User: What surface does this nanobody cover on its target, a bacterial transposase IS200-like domain-containing protein?

Target: MSAHSKLSTAWHHAPLHRLAEQGIYMVTAGTYQKTHFFRDPARLELLQRHLLDYAADFGWGLQVWAVFSNHYHFVAQSPADPKNLSKFLGKLHMKTAQAVNGLDGVGGRKVWHQFWDSHITFENSYWPRLRYVQENPVRHGLVKVATEYAWCSARWFERTAESSVRRKMESYKFDQLEVYDDF

Starting nanobody: EVQLLESGGGEVQPGGSLRLSCAASGFTLGSSVMSWYRQAPGKQREWVSTIYYSGKTYYAESVKGRFTISRDNAKNTLYLQMSSLRAEDTAVYYCAKYEAFTPSGNSPEVPVYWGQGTLVTVKP

Predicted complex (target, then binder):
Amino acid sequence: MSAHSKLSTAWHHAPLHRLAEQGIYMVTAGTYQKTHFFRDPARLELLQRHLLDYAADFGWGLQVWAVFSNHYHFVAQSPADPKNLSKFLGKLHMKTAQAVNGLDGVGGRKVWHQFWDSHITFENSYWPRLRYVQENPVRHGLVKVATEYAWCSARWFERTAESSVRRKMESYKFDQLEVYDDF
Amino acid sequence: EVQLLESGGGEVQPGGSLRLSCAASGFTLGSSVMSWYRQAPGKQREWVSTIYYSGKTYYAESVKGRFTISRDNAKNTLYLQMSSLRAEDTAVYYCAKYEAFTPSGNSPEVPVYWGQGTLVTVKP
Repeated sequence: MSAHSKLSTAWHHAPLHRLAEQGIYMVTAGTYQKTHFFRDPARLELLQRHLLDYAADFGWGLQVWAVFSNHYHFVAQSPADPKNLSKFLGKLHMKTAQAVNGLDGVGGRKVWHQFWDSHITFENSYWPRLRYVQENPVRHGLVKVATEYAWCSARWFERTAESSVRRKMESYKFDQLEVYDDF
Repeated sequence: EVQLLESGGGEVQPGGSLRLSCAASGFTLGSSVMSWYRQAPGKQREWVSTIYYSGKTYYAESVKGRFTISRDNAKNTLYLQMSSLRAEDTAVYYCAKYEAFTPSGNSPEVPVYWGQGTLVTVKP
């Protein structure tokens, strides 16, 4: 089964009430020394494809994502057992590092630095983080509007989320978030 | 409808220069991520250069220092200035615009709009 056949064609508005460890998480990861290992379109495509594939394989329901040459962000609904997050991201980082090192003809090079995750339990934390992830390509100066960036969820969100959901997200400020975002 | 039309190719001696153009319609070129690619005979299409909305540019190692990507937003046109040309630069050159990802079809990749290409031949 391909990654595209596993990804829902409908945007899912996940519940924000705290359920033990299950719930909505924001995840950010950065490359070692902020190096732009994924600097060309093929490498960005590789990173996005692996993110989508492994999120599906480990049961993480992506709501928004954006991948960049030296980092990524996503917000996702966890599976029932969110403890597999480290295994999910470990595989993602291992496979993408092997791929980019292979393309560069090197071995044993460290590609990823670390990841950060936060459990989102309140709407006032949730909506700004969705918006932050969606607007991040604009924040980085890559495109004028988010839906022009190919390696993110923005166009998918625009097409599948109800207008009330889009307006709700847009009503929140997001520029005051403390998120790792070195580009 | 997105359309891309490359021009400016031709024959050139080693060490020579050419400027390629890509006229765009159906979208605002200066608001998008734009790339040049090339395909030598018998080889896979390879990435050459990318320009982002902010004007930040990236180049393949094989062309860095010799090629310059740029654009004229008023003309909705992308350029590739090539200098110090070598025989290995002989290829059909394409400009590319990336379509935003959507979960549709059987393709695992982001769709790309291509132009028809323009041939650059660097004589031996």

Reply: It covers neighbouring helices and loops, where hydrophobic side chains lie among charged ones. All structures and outcomes here are computed predictions, unchecked by experiment.

User: Binder Val33, in CDR1, rests against target Trp151. With threonine in place of Val33, should we expect improvement?

Reply: No, expect a decline. No reliable pose emerges, but a hydroxyl may suit this hydrophobic contact poorly.

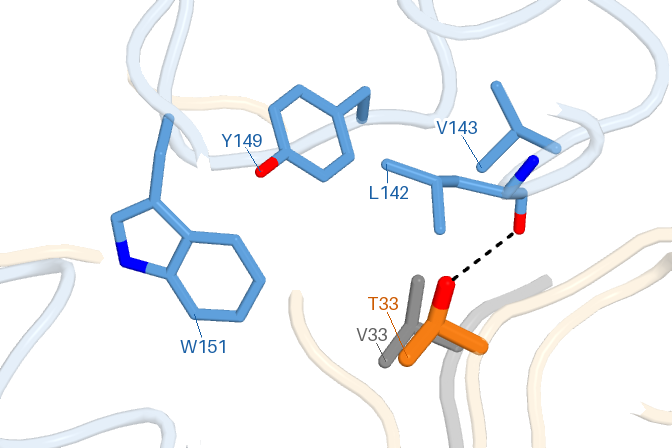
Threonine in place of Val33 near target Trp151, with the old side chain gray, the new orange and target residues blue. Dashes in these pictures mark polar contacts in a single prediction; the text counts only contacts that most of the models share.

User: In CDR3, Tyr98 touches target Pro41 and Trp151, and Ala100 meets target Arg155. What would you expect from threonine in place of Tyr98 and serine in place of Ala100?

Reply: Expect much weaker binding, with no dependable pose. Losing the aromatic ring may matter, though the substitutions aren't separated.

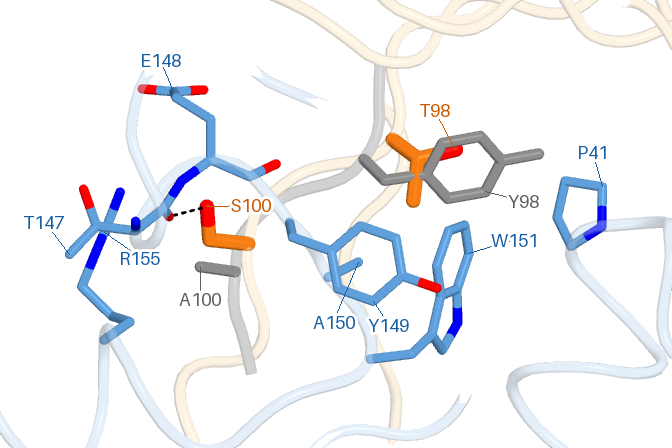
Threonine in place of Tyr98 and serine in place of Ala100, with target Pro41, Trp151 and Arg155.

User: CDR3's Pro108 touches target His4. Is tyrosine in place of Pro108 predicted to strengthen binding?

Reply: Yes, predicted binding is stronger, making this the best design so far. Tyrosine reaches target Leu52 and Asp53, probably covering more helix surface, although binder Val110 stops packing against target Glu45.

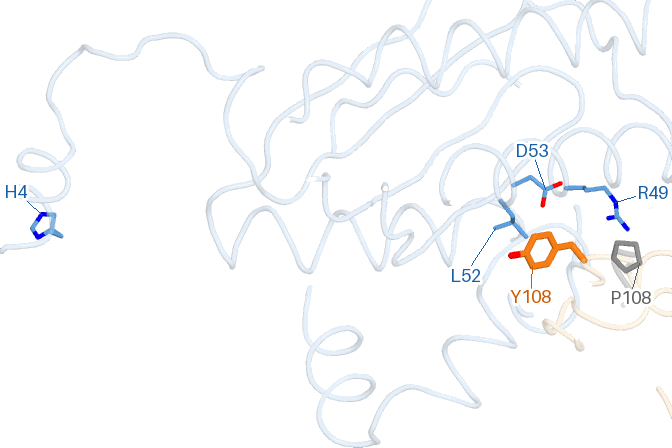
Tyrosine in place of Pro108, with target His4, Leu52 and Asp53.

User: CDR3's Pro103 lies against target Trp156. Does histidine in place of Pro103 favour binding or disfavour it?

Reply: It is predicted to disfavour it. Histidine finds no lasting contact and binder Thr102 leaves target Arg159, though binder Phe101 picks up target Trp156. Proline's rigid ring probably fits better.

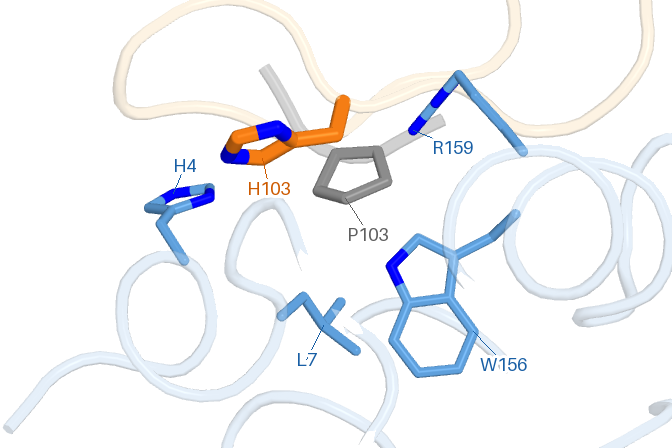
Histidine in place of Pro103, with target Trp156 and Arg159.

User: CDR3's Phe101 nestles against target Gln48, Leu52 and Trp65, with a backbone hydrogen bond to target Ala150. True or false: tyrosine in place of Phe101, plus threonine in place of Val33, would boost affinity.

Reply: False; predicted affinity falls sharply. Threonine only grazes target Leu142, Val143 and Trp151. Tyrosine keeps phenylalanine's contacts, but its hydroxyl may be costly to bury.

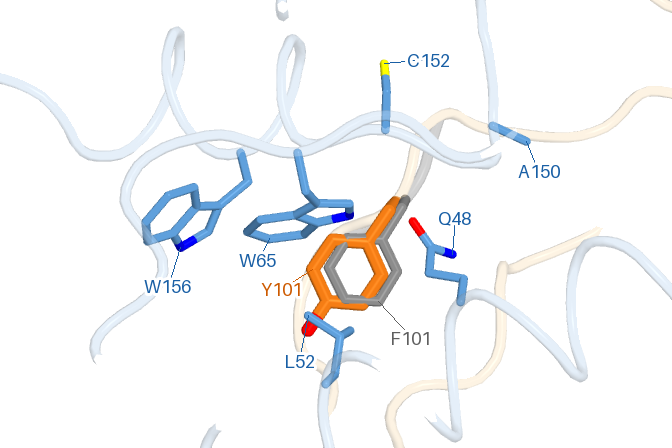
Tyrosine in place of Phe101, with target Gln48, Leu52 and Trp65.

User: CDR2's Tyr52 touches target Leu142. Which binds more tightly, the variant with proline in place of Tyr52 or the best design so far?

Reply: The best design so far, by a wide predicted margin. The variant cannot be placed reliably, perhaps because proline distorts CDR2's backbone.

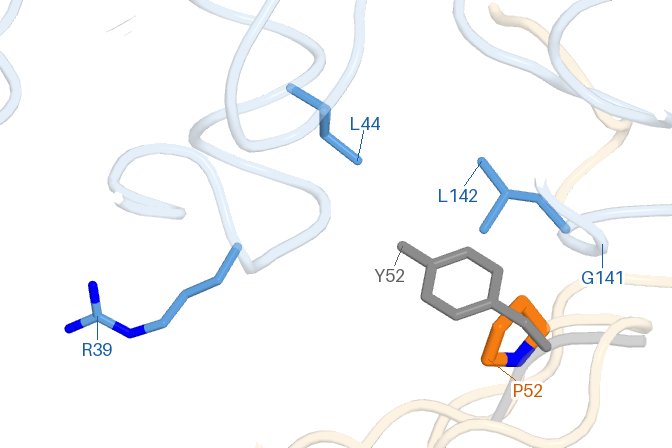
Proline in place of Tyr52, overlaid on the earlier design's pose, with target Gly141 and Leu142.

User: Binder Leu29 in CDR1 and Ser104 in CDR3 lack stable contacts, while Pro103 meets target Trp156. Should we expect improvement from valine in place of Leu29, alanine in place of Pro103 and glycine in place of Ser104?

Reply: No, expect a decline. Of these, only alanine settles on the target, at Leu7. Binder Phe101 gains target Trp156 but loses its hydrogen bond to target Ala150. CDR3 may become too flexible.

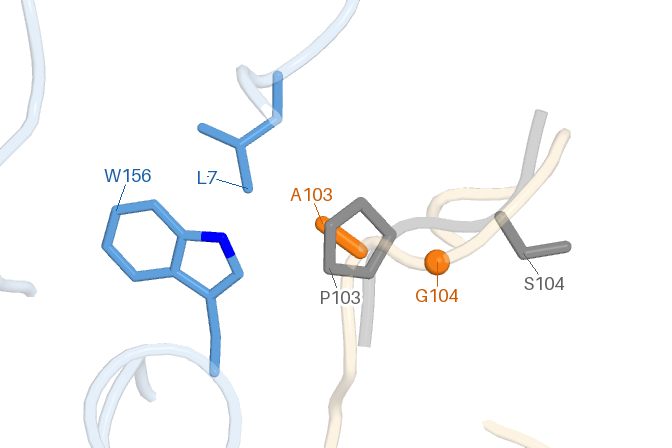
Alanine in place of Pro103 and glycine in place of Ser104, with target Leu7 and Trp156.

User: CDR2's Tyr58 touches target Arg39, and CDR3's Glu109 brushes target Glu45 and Arg49. What would you expect from alanine in place of Tyr58, glutamate in place of Phe101 and glutamine in place of Glu109?

Reply: Expect far weaker binding. Alanine loses contact, glutamine skims target Glu45, and glutamate leaves phenylalanine's pocket, just reaching target Arg159. That largely hydrophobic pocket probably disfavours charge. New contacts from binder Lys56 and Thr102 don't compensate.

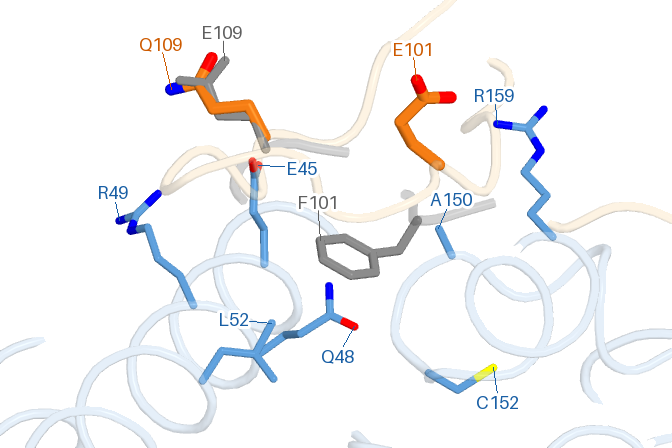
Glutamate in place of Phe101 and glutamine in place of Glu109, with target Glu45, Leu52 and Arg159.

User: Binder Tyr98, Phe101 and Tyr108 together cover target residues including Pro41, Leu52 and Trp65. True or false: alanine in place of Tyr98, leucine in place of Phe101 and valine in place of Tyr108 would boost affinity.

Reply: False; computed affinity drops steeply. Alanine retains only target Trp151, leucine only target Trp65, and valine grazes target Leu7. Binder Val110 loses its backbone hydrogen bond to target Glu45. The smaller side chains probably leave gaps.

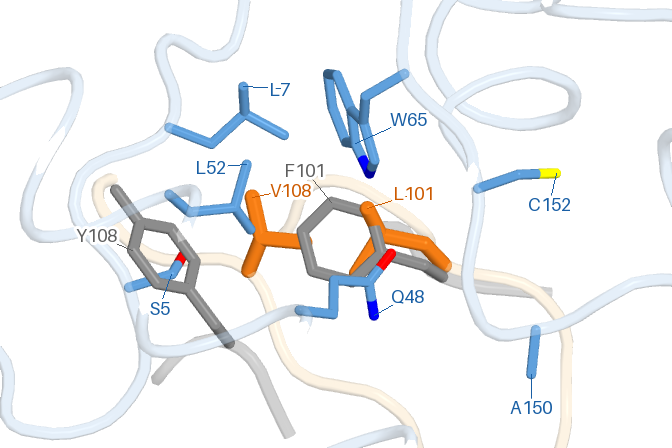
Leucine in place of Phe101 and valine in place of Tyr108, with target Leu7, Leu52 and Trp65.

User: In CDR3, Gly105 has no regular partner, while Val110 meets target Glu45 and Ala150. Do aspartate in place of Gly105 and isoleucine in place of Val110 favour binding?

Reply: They are predicted to favour it, and both carry forward. Aspartate makes no lasting contact, while isoleucine keeps valine's and adds target Trp151. Its extra carbon may fill space, though neither substitution is tested alone.

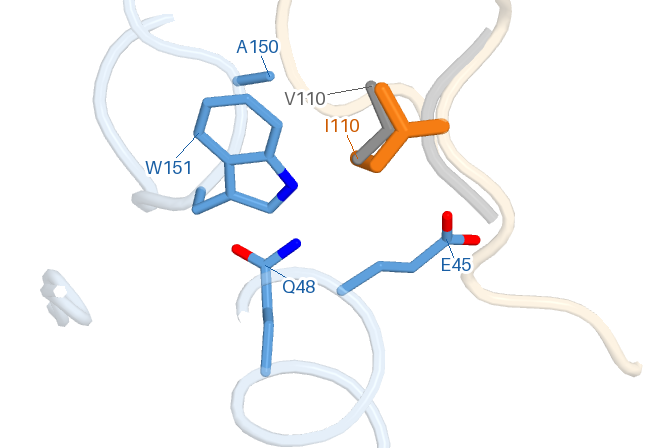
Isoleucine in place of Val110, with target Glu45, Ala150 and Trp151.

User: CDR2's Tyr53 lies along target Gly141 to Lys144, with a backbone hydrogen bond to target Leu142. Are valine in place of Tyr53 and leucine in place of Phe101 predicted to strengthen binding?

Reply: No, modelled binding is much weaker, without a trustworthy pose. Shrinking both aromatics may loosen separate anchors at once.

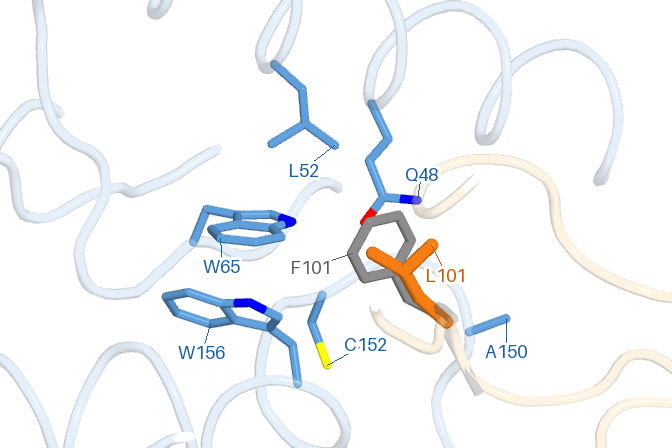
Leucine in place of Phe101, with target Gln48, Leu52 and Trp65.

User: Unlike binder Val33 and Tyr53, CDR2's Tyr59 has no stable target contact. With leucine in place of Val33, valine in place of Tyr53 and histidine in place of Tyr59, does the variant or the best design so far bind more tightly?

Reply: The best design so far is predicted to. Leucine touches target Tyr149 and Trp151, histidine stays unengaged, and valine keeps the backbone bond but loses target Gly141. Crowding by leucine or reduced coverage by valine could be responsible.

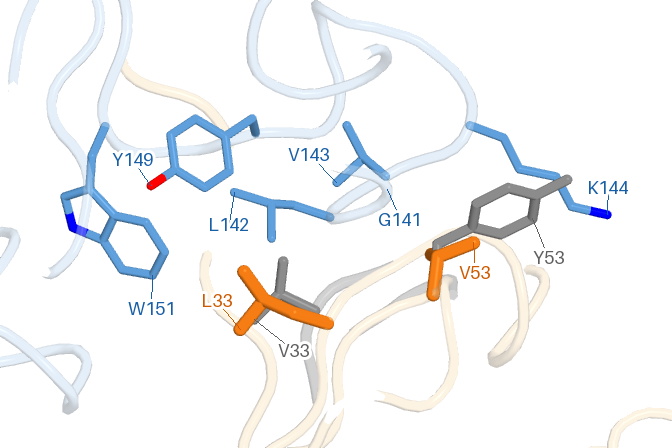
Leucine in place of Val33 and valine in place of Tyr53, with target Gly141, Leu142 and Trp151.

User: CDR3's Asn106 has no settled contact, while Phe101 occupies its pocket. Should we expect improvement from tyrosine in place of Phe101 and aspartate in place of Asn106?

Reply: No, expect a large decline. Tyrosine still meets target Gln48, Leu52 and Trp65, and aspartate gains nothing, so the contacts don't explain it.

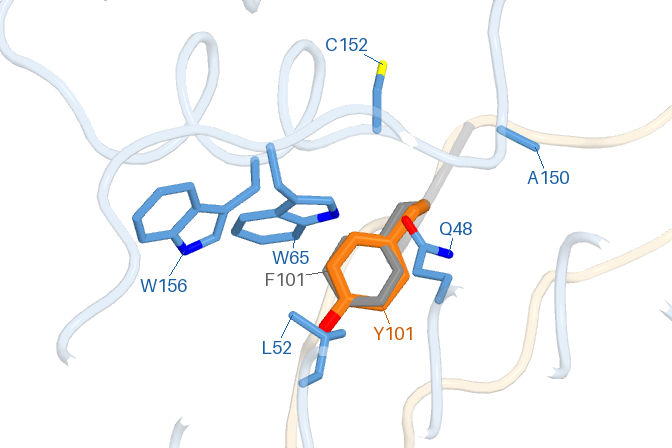
Tyrosine in place of Phe101, with target Leu52 and Trp65.

User: What would you expect from aspartate in place of Asn106 alone?

Reply: Expect roughly unchanged binding, so it isn't kept. Aspartate remains unengaged, and binder Tyr58 stops packing against target His36. This points to binder Tyr101 for the previous decline, plausibly through its hydroxyl.

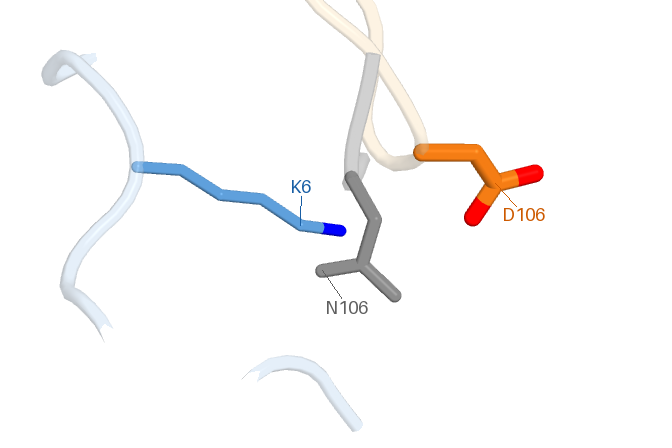
Aspartate in place of Asn106, with target Lys6.

User: CDR2's Ser54 hydrogen-bonds to target Gly141, its Lys56 touches target Phe183, and binder Tyr98 meets target Pro41 and Trp151. Are lysine in place of Ser54, isoleucine in place of Lys56 and phenylalanine in place of Tyr98 predicted to strengthen binding?

Reply: Yes, predicted binding strengthens, and all are kept. Lysine retains the backbone bond to target Gly141, isoleucine brushes target His140 to Leu142 and Phe183, and phenylalanine preserves tyrosine's contacts. Binder Tyr58 gains a hydrogen bond to target Ser69. That bond or shedding a hydroxyl may help, but no substitution can be singled out.

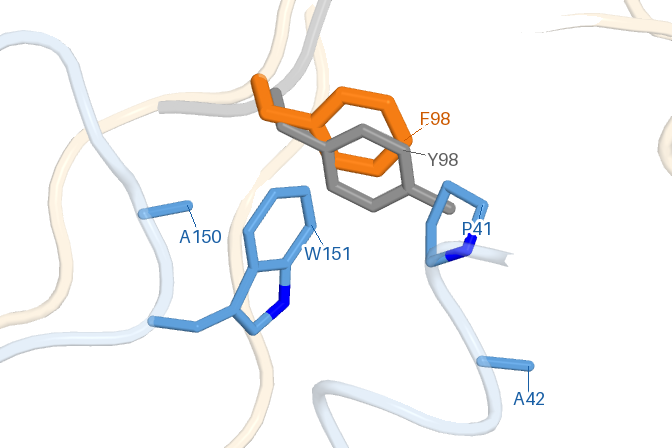
Phenylalanine in place of Tyr98, with target Pro41 and Trp151.

User: Binder Tyr52 still touches target Leu142, and binder Glu109 skims target Glu45 and Arg49. Do valine in place of Tyr52 and glutamine in place of Glu109 favour binding or disfavour it?

Reply: Neither, the predictions suggest, so they aren't kept. Valine still meets target Leu142 and glutamine grazes target Glu45, though binder Ser32 and Tyr58 lose hydrogen bonds. Proline's earlier cost therefore probably reflects backbone geometry more than the missing aromatic ring.

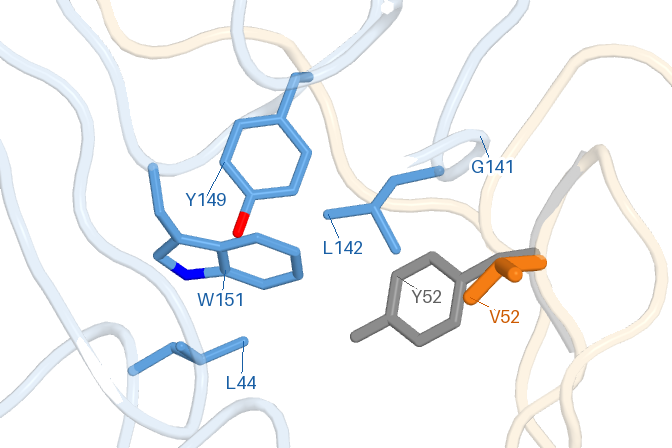
Valine in place of Tyr52, with target Leu142 and Trp151.

User: Which design is best overall?

Reply: The one carrying Lys54, Ile56, Phe98, Asp105, Tyr108 and Ile110. It is predicted to be far better than the start, with a confidently modelled interface.

Final nanobody: EVQLLESGGGEVQPGGSLRLSCAASGFTLGSSVMSWYRQAPGKQREWVSTIYYKGITYYAESVKGRFTISRDNAKNTLYLQMSSLRAEDTAVYYCAKFEAFTPSDNSYEIPVYWGQGTLVTVKP

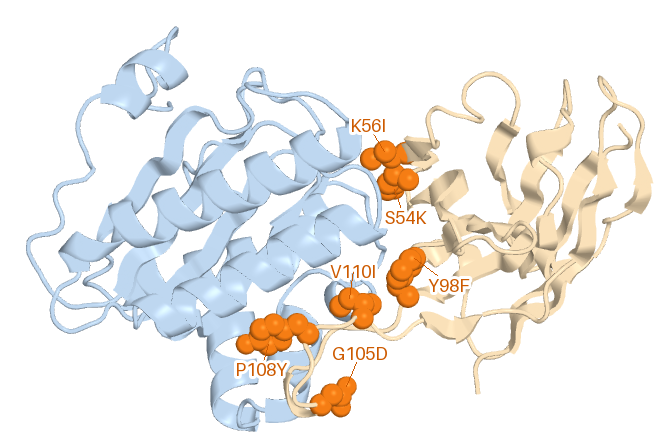
The final complex, with the target pale blue, the binder pale orange and side chains changed from the start as orange spheres.

User: What does this target want from a binder?

Reply: The predictions favour a hydrophobic, aromatic CDR3: Phe101 against target Gln48, Leu52 and Trp65, Tyr108 over target Leu52 and Asp53, and Pro103 beside target Trp156. Around target Trp151, they favour binder Val33, Ile110 and an aromatic ring at 98. Binder Tyr53 and Lys54 hold the target's Gly141 and Leu142 through backbone hydrogen bonds, while binder Lys97, never varied, pairs with target Glu148.

Binder positions 52, 106 and 109 appear more tolerant. The predictions argue against proline at 52, threonine at 33, histidine at 103 and tyrosine at 101, and every variant that replaces Phe101 fares far worse.